# Antibody changes against a bacterial phosphatase-like domain

The target is a beta-lactamase hydrolase-like protein with a phosphatase-like domain, from Gammaproteobacteria. The sequence shown may cover just one domain. The site spans helices and loops rich in acidic side chains.

Target: MNSYKLTETLAVSGQISAELVADIAAAGYKVLLNNRPDGEEGGQPSSAEIAEAAVAAGLEYHHIPVTAINFPGEHLEEMADLFDDAERPVFAFCRTGTRCANLWVLSQEPEQREQAAGHARGIGFDLSMAARALS

Starting antibody Fv: VH: QVQLVQSGAEVKKPGASVKVSCKASGYTRTVYAIHWVRQAPGQGLEWMGRILMLDGLPKYAPRLQDRVTMTRDTSTSTVYMELSSLRSEDTAVYYCARRLLIYSKRSGVWGQGTTVTVSS VL: DVVMTQSPLSLPVTLGQPASISCKSSQSLLDPGGNTYLNWFQQRPGQSPRRLIYKASDRDSGVPDRFSGSGSGTDFTLKISRVEAEDVGVYYCMQGLQGLITFGQGTRLEIK

Modelled complex:
């Protein structure tokens, strides 16, 4: 599992398995955020499977699916609140981490957004979704 | 700390329109929604709709969608709710609120309310 | 439209006694992740509403532990284990599934 820290309290990743949820909790994360719609790919763990593992591991679980078509969806304010809470570190995932990174950049206030974009781009994320939402 | 400050009381005649403002202060964040909820005298709460500050796109309660318009001005952090074709049944206290649709301990913030009286 | 139905609409309670308020939704409020999209609000006389409970059972910050929420699917309950004078007001359940909000009719709690 490859994860990328966007802040001291936010990491983003591609798809995880249910078995890895306990390791995410052991690493100190308190919130697991799933930005991937169910059924995007054959063999993809369902949100229900991940949620069950999150409950067992004591993680707060959120399923807020986002696609390139509906980006950023209806819950950007909730996600911004999750990303900003320094006391509850967040592990966010989608297929590759790209949607999660774009959501984070868009959630930043205007004066921090260019620095956030530079950081995410430096990791290798394509930020075209956030760029379109801001244009 | 975020506060929502609403415009003052209004008295209107049937058939007129009213426009109520809600200014967010103490916080300049642009990623939020403002909800509008009204309460007629002695009655319960009725959600009217919400507007997203980021893009100005509203979502309205189906019962009111033909008469309500919500707009925002990002430069002043202000949202407006306009209700047209007023009837006596629209007499109510109108509230704006943040974080009404939040799953977490980050509780909402409500404006002080704006009394609108519709009488001939 | 999701219809939220509260009972009773008027609830006189003796100080120090328990109170229970029922809320029923016309459809399930359970999402696929196991979260229940149901909040409870209190409105004291002359004040704006205040959230007490979110996700059916989670208490908001600063809400006394005598308040508790329970239920799942379509049937929900707010309980006050020992009513105090400051609890006088109107209590609303609220759903926000699919981004459209509806409130119950309200339950007026009074000290008899």
């Amino acid at each position: 599992m490859n994860s990328y820290k966007l802040t001291e309290t936010l990491a983003v990743s591609g798809q995880i398995s249910a078995e890895l949820v306990a390791d995410i909790a052991a690493a100190g994360y308190k919130v697991l955020l799933n930005n991937r719609p169910d059924g995007e790919e054959g063999g993809q763990p369902s949100s229900a499977e991940i949620a069950e593992a999150a409950v067992a591991a004591g993680l707060e679980y959120h399923h807020i699916p986002v696609t390139a078509i509906n980006f950023p969806g209806e819950h950007l304010e909730e996600m911004a609140d999750l990303f900003d809470d320094a006391e509850r570190p967040v592990f966010a995932f989608c297929r590759t981490g790209t949607r999660c990174a774009n959501l984070w950049v868009l959630s930043q206030e205007p004066e921090q957004r260019e620095q956030a974009a530079g950081h995410a781009r430096g990791i290798g994320f394509d930020l075209s979704m956030a760029a379109r939402a801001l244009s | 700390q975020v506060q929502l400050v609403q415009s003052g009381a209004e008295v209107k005649k049937p058939g007129a329109s009213v426009k109520v403002s809600c200014k967010a202060s103490g916080y300049t964040r642009t990623v939020y929604a403002i909800h509008w909820v009204r309460q007629a005298p002695g009655q319960g709460l009725e959600w009217m709709g919400r507007i997203l500050m980021l893009d100005g796109l509203p979502k309205y309660a189906p019962r009111l969608q033909d008469r309500v318009t919500m707009t925002r001005d990002t430069s002043t952090s202000t949202v407006y709710m306009e209700l047209s074709s007023l009837r006596s049944e629209d007499t109510a206290v109108y509230y704006c609120a943040r974080r009404l649709l939040i799953y977490s301990k980050r509780s909402g913030v409500w404006g002080q309310g704006t009394t609108v009286t519709v009488s001939s | 439209d999701v219809v939220m139905t509260q009972s009773p609409l008027s609830l006189p309670v003796t100080l120090g006694q328990p109170a229970s308020i029922s809320c029923k939704s016309s459809q399930s409020l359970l999402d696929p992740g196991g979260n229940t999209y149901l909040n409870w609000f209190q409105q004291r006389p002359g004040q704006s509403p205040r959230r007490l409970i979110y996700k059916a059972s989670d208490r908001d910050s600063g809400v006394p532990d005598r308040f508790s929420g329970s239920g799942s699917g379509t049937d929900f309950t707010l309980k006050i284990s020992r009513v105090e004078a400051e609890d006088v007001g109107v209590y609303y359940c609220m759903q926000g599934l699919q981004g459209l909000i509806t409130f119950g009719q309200g339950t007026r709690l009074e000290i008899k």

All structures and binding effects come from computer modelling, not from measurement. Binder residues are marked HC (heavy chain) or LC (light chain), and unmarked residues belong to the target. Numbering runs sequentially along each chain.

## CDR-H3 and CDR-L1

What happens with HC R106→K and LC P32→E? The arginine forms salt bridges with D81 and D85, while the proline has no stable target contact.

Result: The modelled interface improves greatly, and both changes are carried forward. The antibody shifts, with LC E32 hydrogen-bonding to S47 and H63 and resting against S47 and Y61. HC K106 only grazes the target, but HC S104 gains a hydrogen bond to D81 and HC K105 pairs with E87. The light-chain foothold probably helps, though neither change is tested alone.

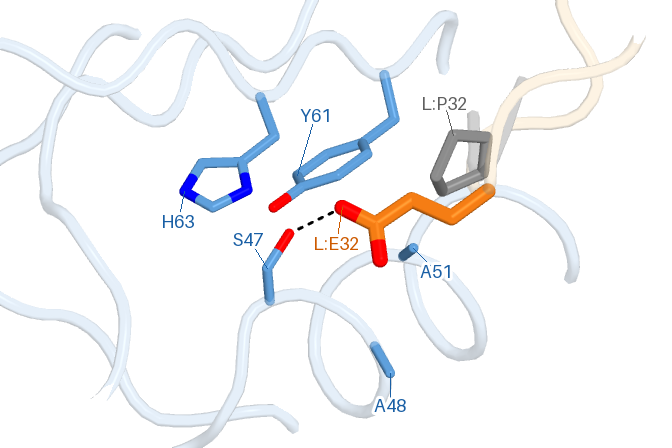
LC P32→E near target S47, Y61 and H63, with the old binder overlaid on the new pose, the old side chain gray, the new one orange and target residues blue. The close-ups each come from a single predicted structure, whose polar contacts are dashed; the text follows the consensus of the predictions, so the two can differ.

How do HC K105→P and LC E32→P fare? The lysine pairs with E87, and the glutamate bonds to S47 and H63.

Result: This candidate ranks far lower than the best design so far and is dropped. The pose shifts, HC P105 has no lasting contact, and LC P32 merely brushes D38 and H63. Proline offers neither charge nor side-chain hydrogen bonds, so both loops plausibly lose grip.

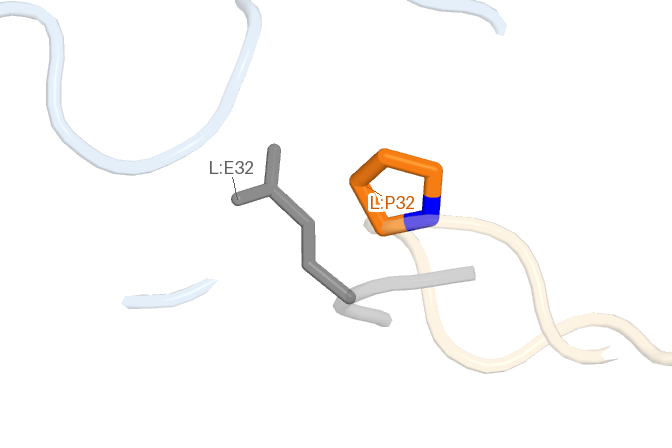
LC E32→P, with the old binder overlaid on the new pose and no target residue near enough to draw.

What about HC I102→R with HC K106→P? The isoleucine lies against E77 and E78, and the lysine grazes D81 and D84.

Result: The pair is predicted to weaken binding and is not kept. HC R102 meets H75 and bonds to E78 through its backbone, while HC P106 rests on D81. Salt bridges from HC R99 to E77 and HC K105 to E87 disappear, perhaps because proline constrains the loop.

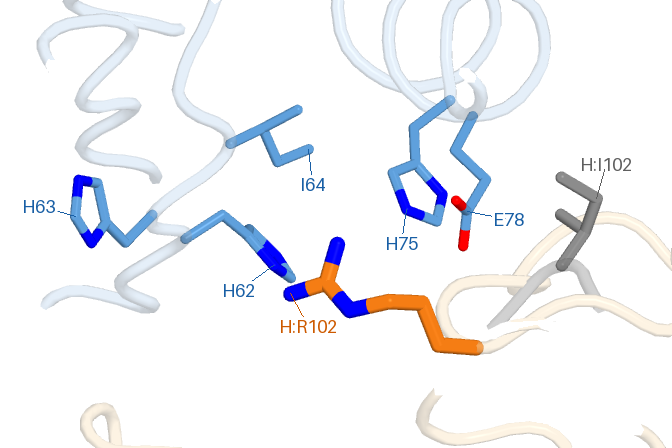
HC I102→R near target H75 and E78, with the old binder overlaid on the new pose.

## The acidic face and its light-chain flank

Do HC R29→K and LC K55→R make a difference? HC R29 pairs with D84 and E109 and bonds to the S107 backbone, while LC K55 pairs with E60.

Result: Predicted binding is about the same, and the best design so far stands. LC R55 keeps the E60 bridge, but HC K29 only leans on E109, suggesting that the polar contacts of HC R29 are dispensable.

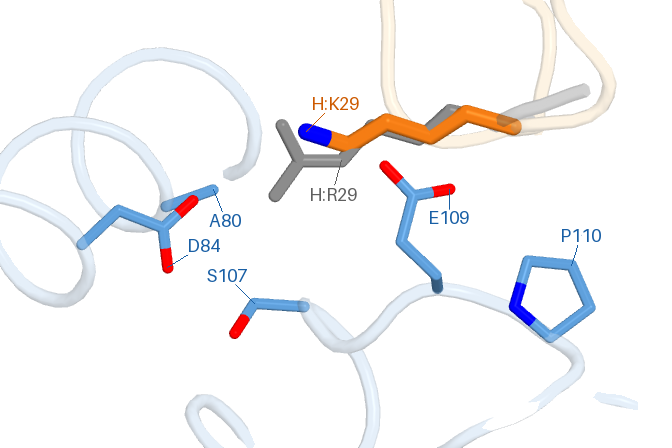
HC R29→K beside target D84, S107 and E109.

What follows from HC A33→P and HC R99→M? The alanine's backbone hydrogen-bonds to E77, and the arginine bridges E77 and D81.

Result: The modelled interface deteriorates sharply, so neither stays. HC P33 touches E77 without that hydrogen bond, and HC M99 scarcely reaches it. The bridges from HC R50 to E74 and HC R98 to E77 also vanish. Proline lacks a backbone NH and methionine lacks charge, which likely leaves these acids short of partners.

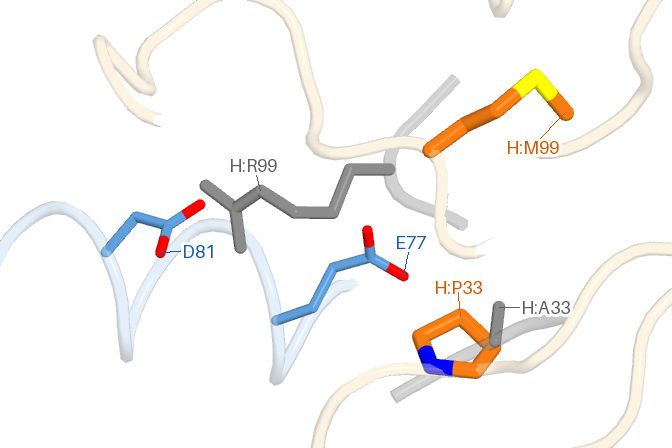
HC R99→M and HC A33→P with target E77 and D81.

Where do HC I102→K and LC E32→L lead? The isoleucine contacts E77 and E78, and the glutamate contacts S47, Y61 and H63.

Result: The candidate ranks about level and is not adopted. HC K102 still lies against E78, and LC L32 nestles against S47 and A48. Packing may substitute for the glutamate's hydrogen bonds, although a new bridge from HC K106 to D81 could also compensate.

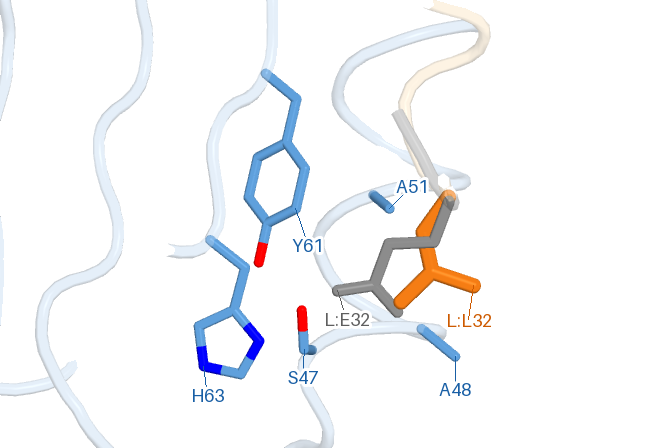
LC E32→L beside target S47, A48, Y61 and H63.

How does the design respond to HC A33→D and LC E32→Q? The alanine's backbone bonds to E77, and the glutamate bonds to S47 and H63.

Result: These changes are predicted to diminish binding greatly and are discarded. In a shifted pose, HC D33 loses the E77 bond and sits near E74, where like charges probably repel. LC Q32 leaves S47 and only skims P37, D38 and P65, so either change may contribute.

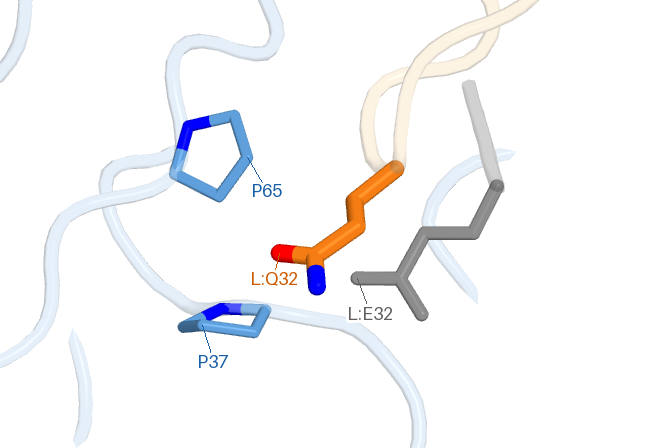
LC E32→Q near target P37 and P65, with the old binder overlaid on the new pose.

What if HC K106→P accompanies LC E32→P? The lysine lightly touches D81 and D84, while the glutamate engages S47, Y61 and H63.

Result: This pair ranks far lower and is set aside. The antibody moves, and neither proline holds a target contact. HC S104 loses its bond to D81 and HC K105 its bridge to E87. Losing the light-chain foothold is a plausible part of the cost.

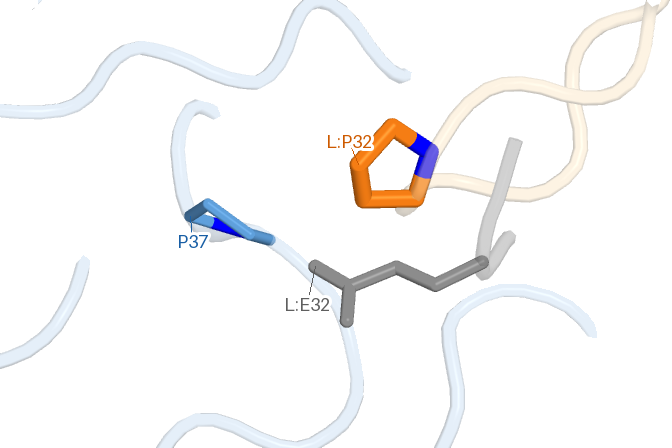
LC E32→P near target P37, with the old binder overlaid on the new pose.

What comes of HC R98→L and LC G33→P? The arginine forms a salt bridge with E77, and the glycine brushes A51, V55 and Y61.

Result: Binding is predicted to weaken greatly, and both are dropped. LC P33 settles against Y61 and H63, but LC E32 stops packing against S47 and nears the like-charged D38. E77 loses its bridges to both HC 98 and HC 99, a likely source of the decline.

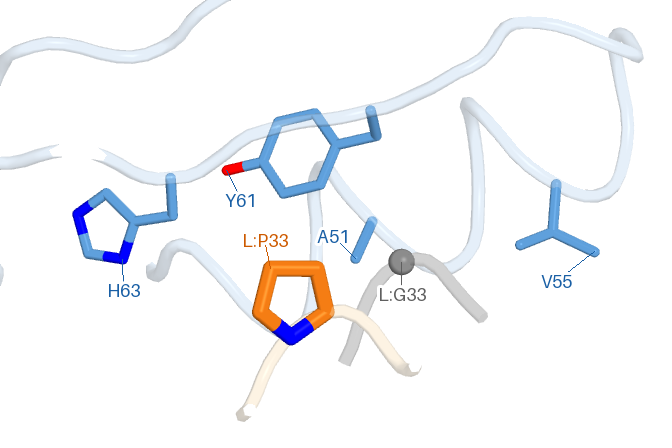
LC G33→P among target A51, V55, Y61 and H63.

How do HC V31→L and LC G33→N compare with the best design so far? The valine rests on L76, and the glycine skims A51, V55 and Y61.

Result: The candidate ranks far lower and is not kept. Its pose is too uncertain for contacts to explain why.

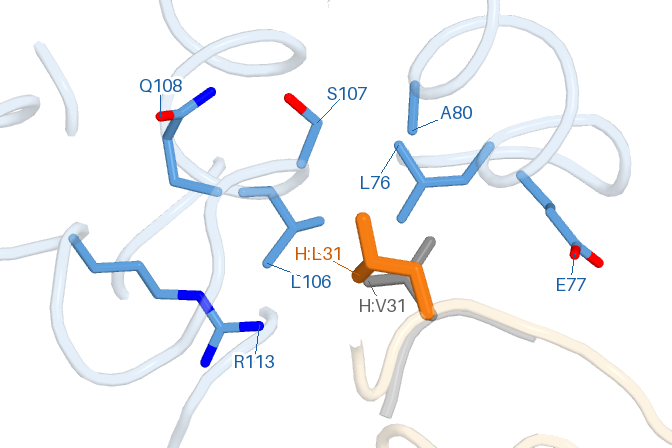
HC V31→L with target L76, A80 and S107.

## CDR-H3 and the other heavy-chain loops

What is the effect of HC L101→S and HC Y103→I? Neither original residue touches the target consistently.

Result: Together they are predicted to boost binding, and this becomes the best design so far. HC S101 has no stable contact, and HC I103 just grazes E78. HC K106 gains a bridge to D81, while HC R99 and HC I102 lose contacts with E77. Direct contacts explain little, though smaller side chains may let the loop settle differently.

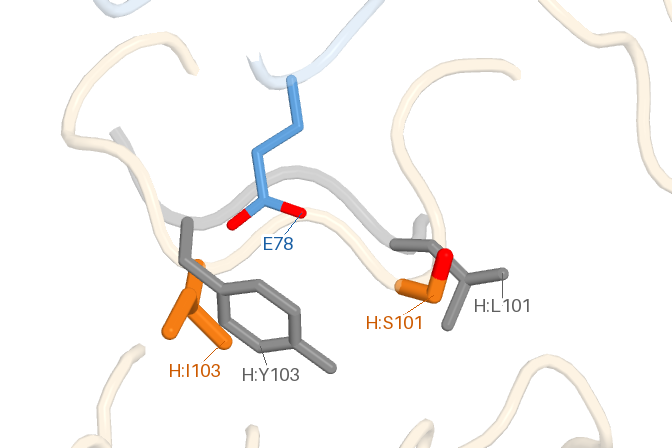
HC Y103→I and HC L101→S with target E78.

What do HC R29→P and HC R50→K bring? HC R29 contacts D84, S107 and E109, and HC R50 pairs with E74.

Result: The modelled interface holds about steady, and neither is adopted. HC K50 preserves the E74 bridge, while HC P29 hardly reaches E109. Again, HC 29 appears tolerant.

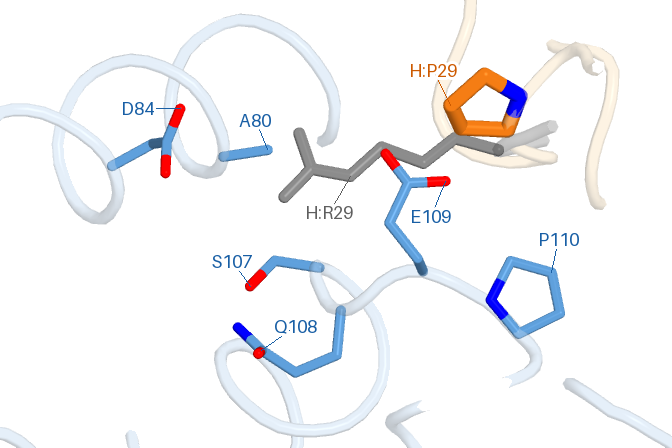
HC R29→P beside target D84, S107 and E109.

How about HC T28→N with HC I102→N? The threonine hydrogen-bonds to E109, and the isoleucine lies against E78.

Result: The ranking is essentially unchanged, so the best design so far stays. HC N28 only brushes E109, as HC N102 does D81. The old contacts may be minor, or offset by new packing from HC R98 and HC K106.

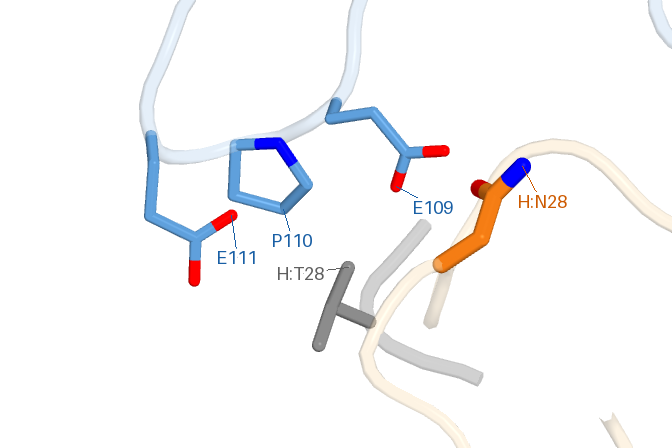
HC T28→N near target E109, P110 and E111.

What happens with HC T28→I and HC V31→K? The threonine bonds to E109, and the valine sits against L76 and S107.

Result: The modelled interface deteriorates greatly, and the pair is rejected. HC K31 gains hydrogen bonds to the E77 and S107 backbones and a bridge to E109, but leaves L76. HC I28 makes only glancing contact, and bridges from HC K105 to E87 and HC K106 to D84 disappear. Both candidates that enlarge HC 31 rank far lower, so a compact residue may fit best, though each carries a second change.

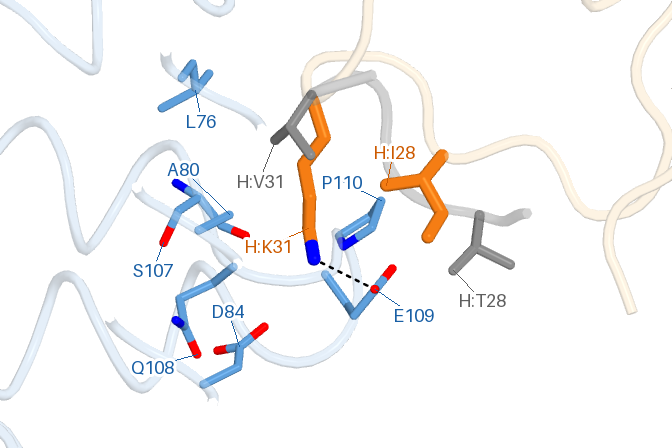
HC V31→K and HC T28→I near target L76, A80, S107 and E109.

## The whole interface

The best design overall combines HC L101→S, HC Y103→I, HC R106→K and LC P32→E. It ranks far higher than the start, and its interface is predicted with confidence.

Final design: VH: QVQLVQSGAEVKKPGASVKVSCKASGYTRTVYAIHWVRQAPGQGLEWMGRILMLDGLPKYAPRLQDRVTMTRDTSTSTVYMELSSLRSEDTAVYYCARRLSIISKKSGVWGQGTTVTVSS VL: DVVMTQSPLSLPVTLGQPASISCKSSQSLLDEGGNTYLNWFQQRPGQSPRRLIYKASDRDSGVPDRFSGSGSGTDFTLKISRVEAEDVGVYYCMQGLQGLITFGQGTRLEIK

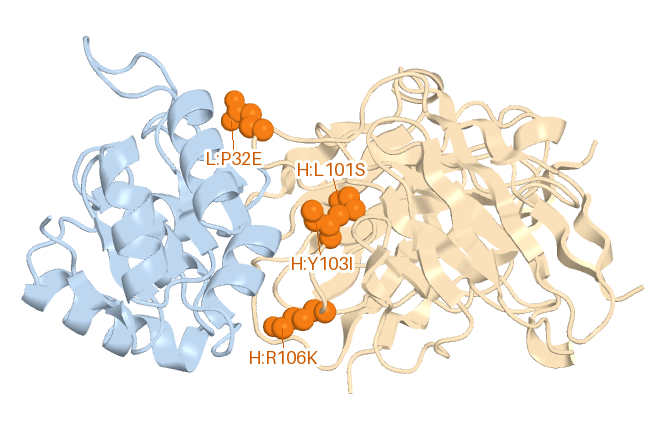
The final complex, with the target pale blue, the binder pale orange and side chains that differ from the start as orange spheres.

The predictions favor positive side chains facing the target's acids: HC R50 and HC K59 at E74, HC R98 at E77, HC R99 and HC K106 around D81, and HC K105 at D85 and E87. They also favor a small, uncharged HC 33 with a free backbone NH, a compact hydrophobic HC 31 against L76, and an LC 32 that reaches S47, as glutamate and leucine do. Serine at HC 101 and isoleucine at HC 103 are favored together, while HC 29 and HC 102 appear more permissive.

Because the changes come in pairs, individual roles remain inferences. With that limit, the predictions argue against placing an acid near E74, removing the charge at HC 98 or HC 99, enlarging HC V31, replacing LC G33, or putting proline at HC 33, HC 105, HC 106 or LC 32.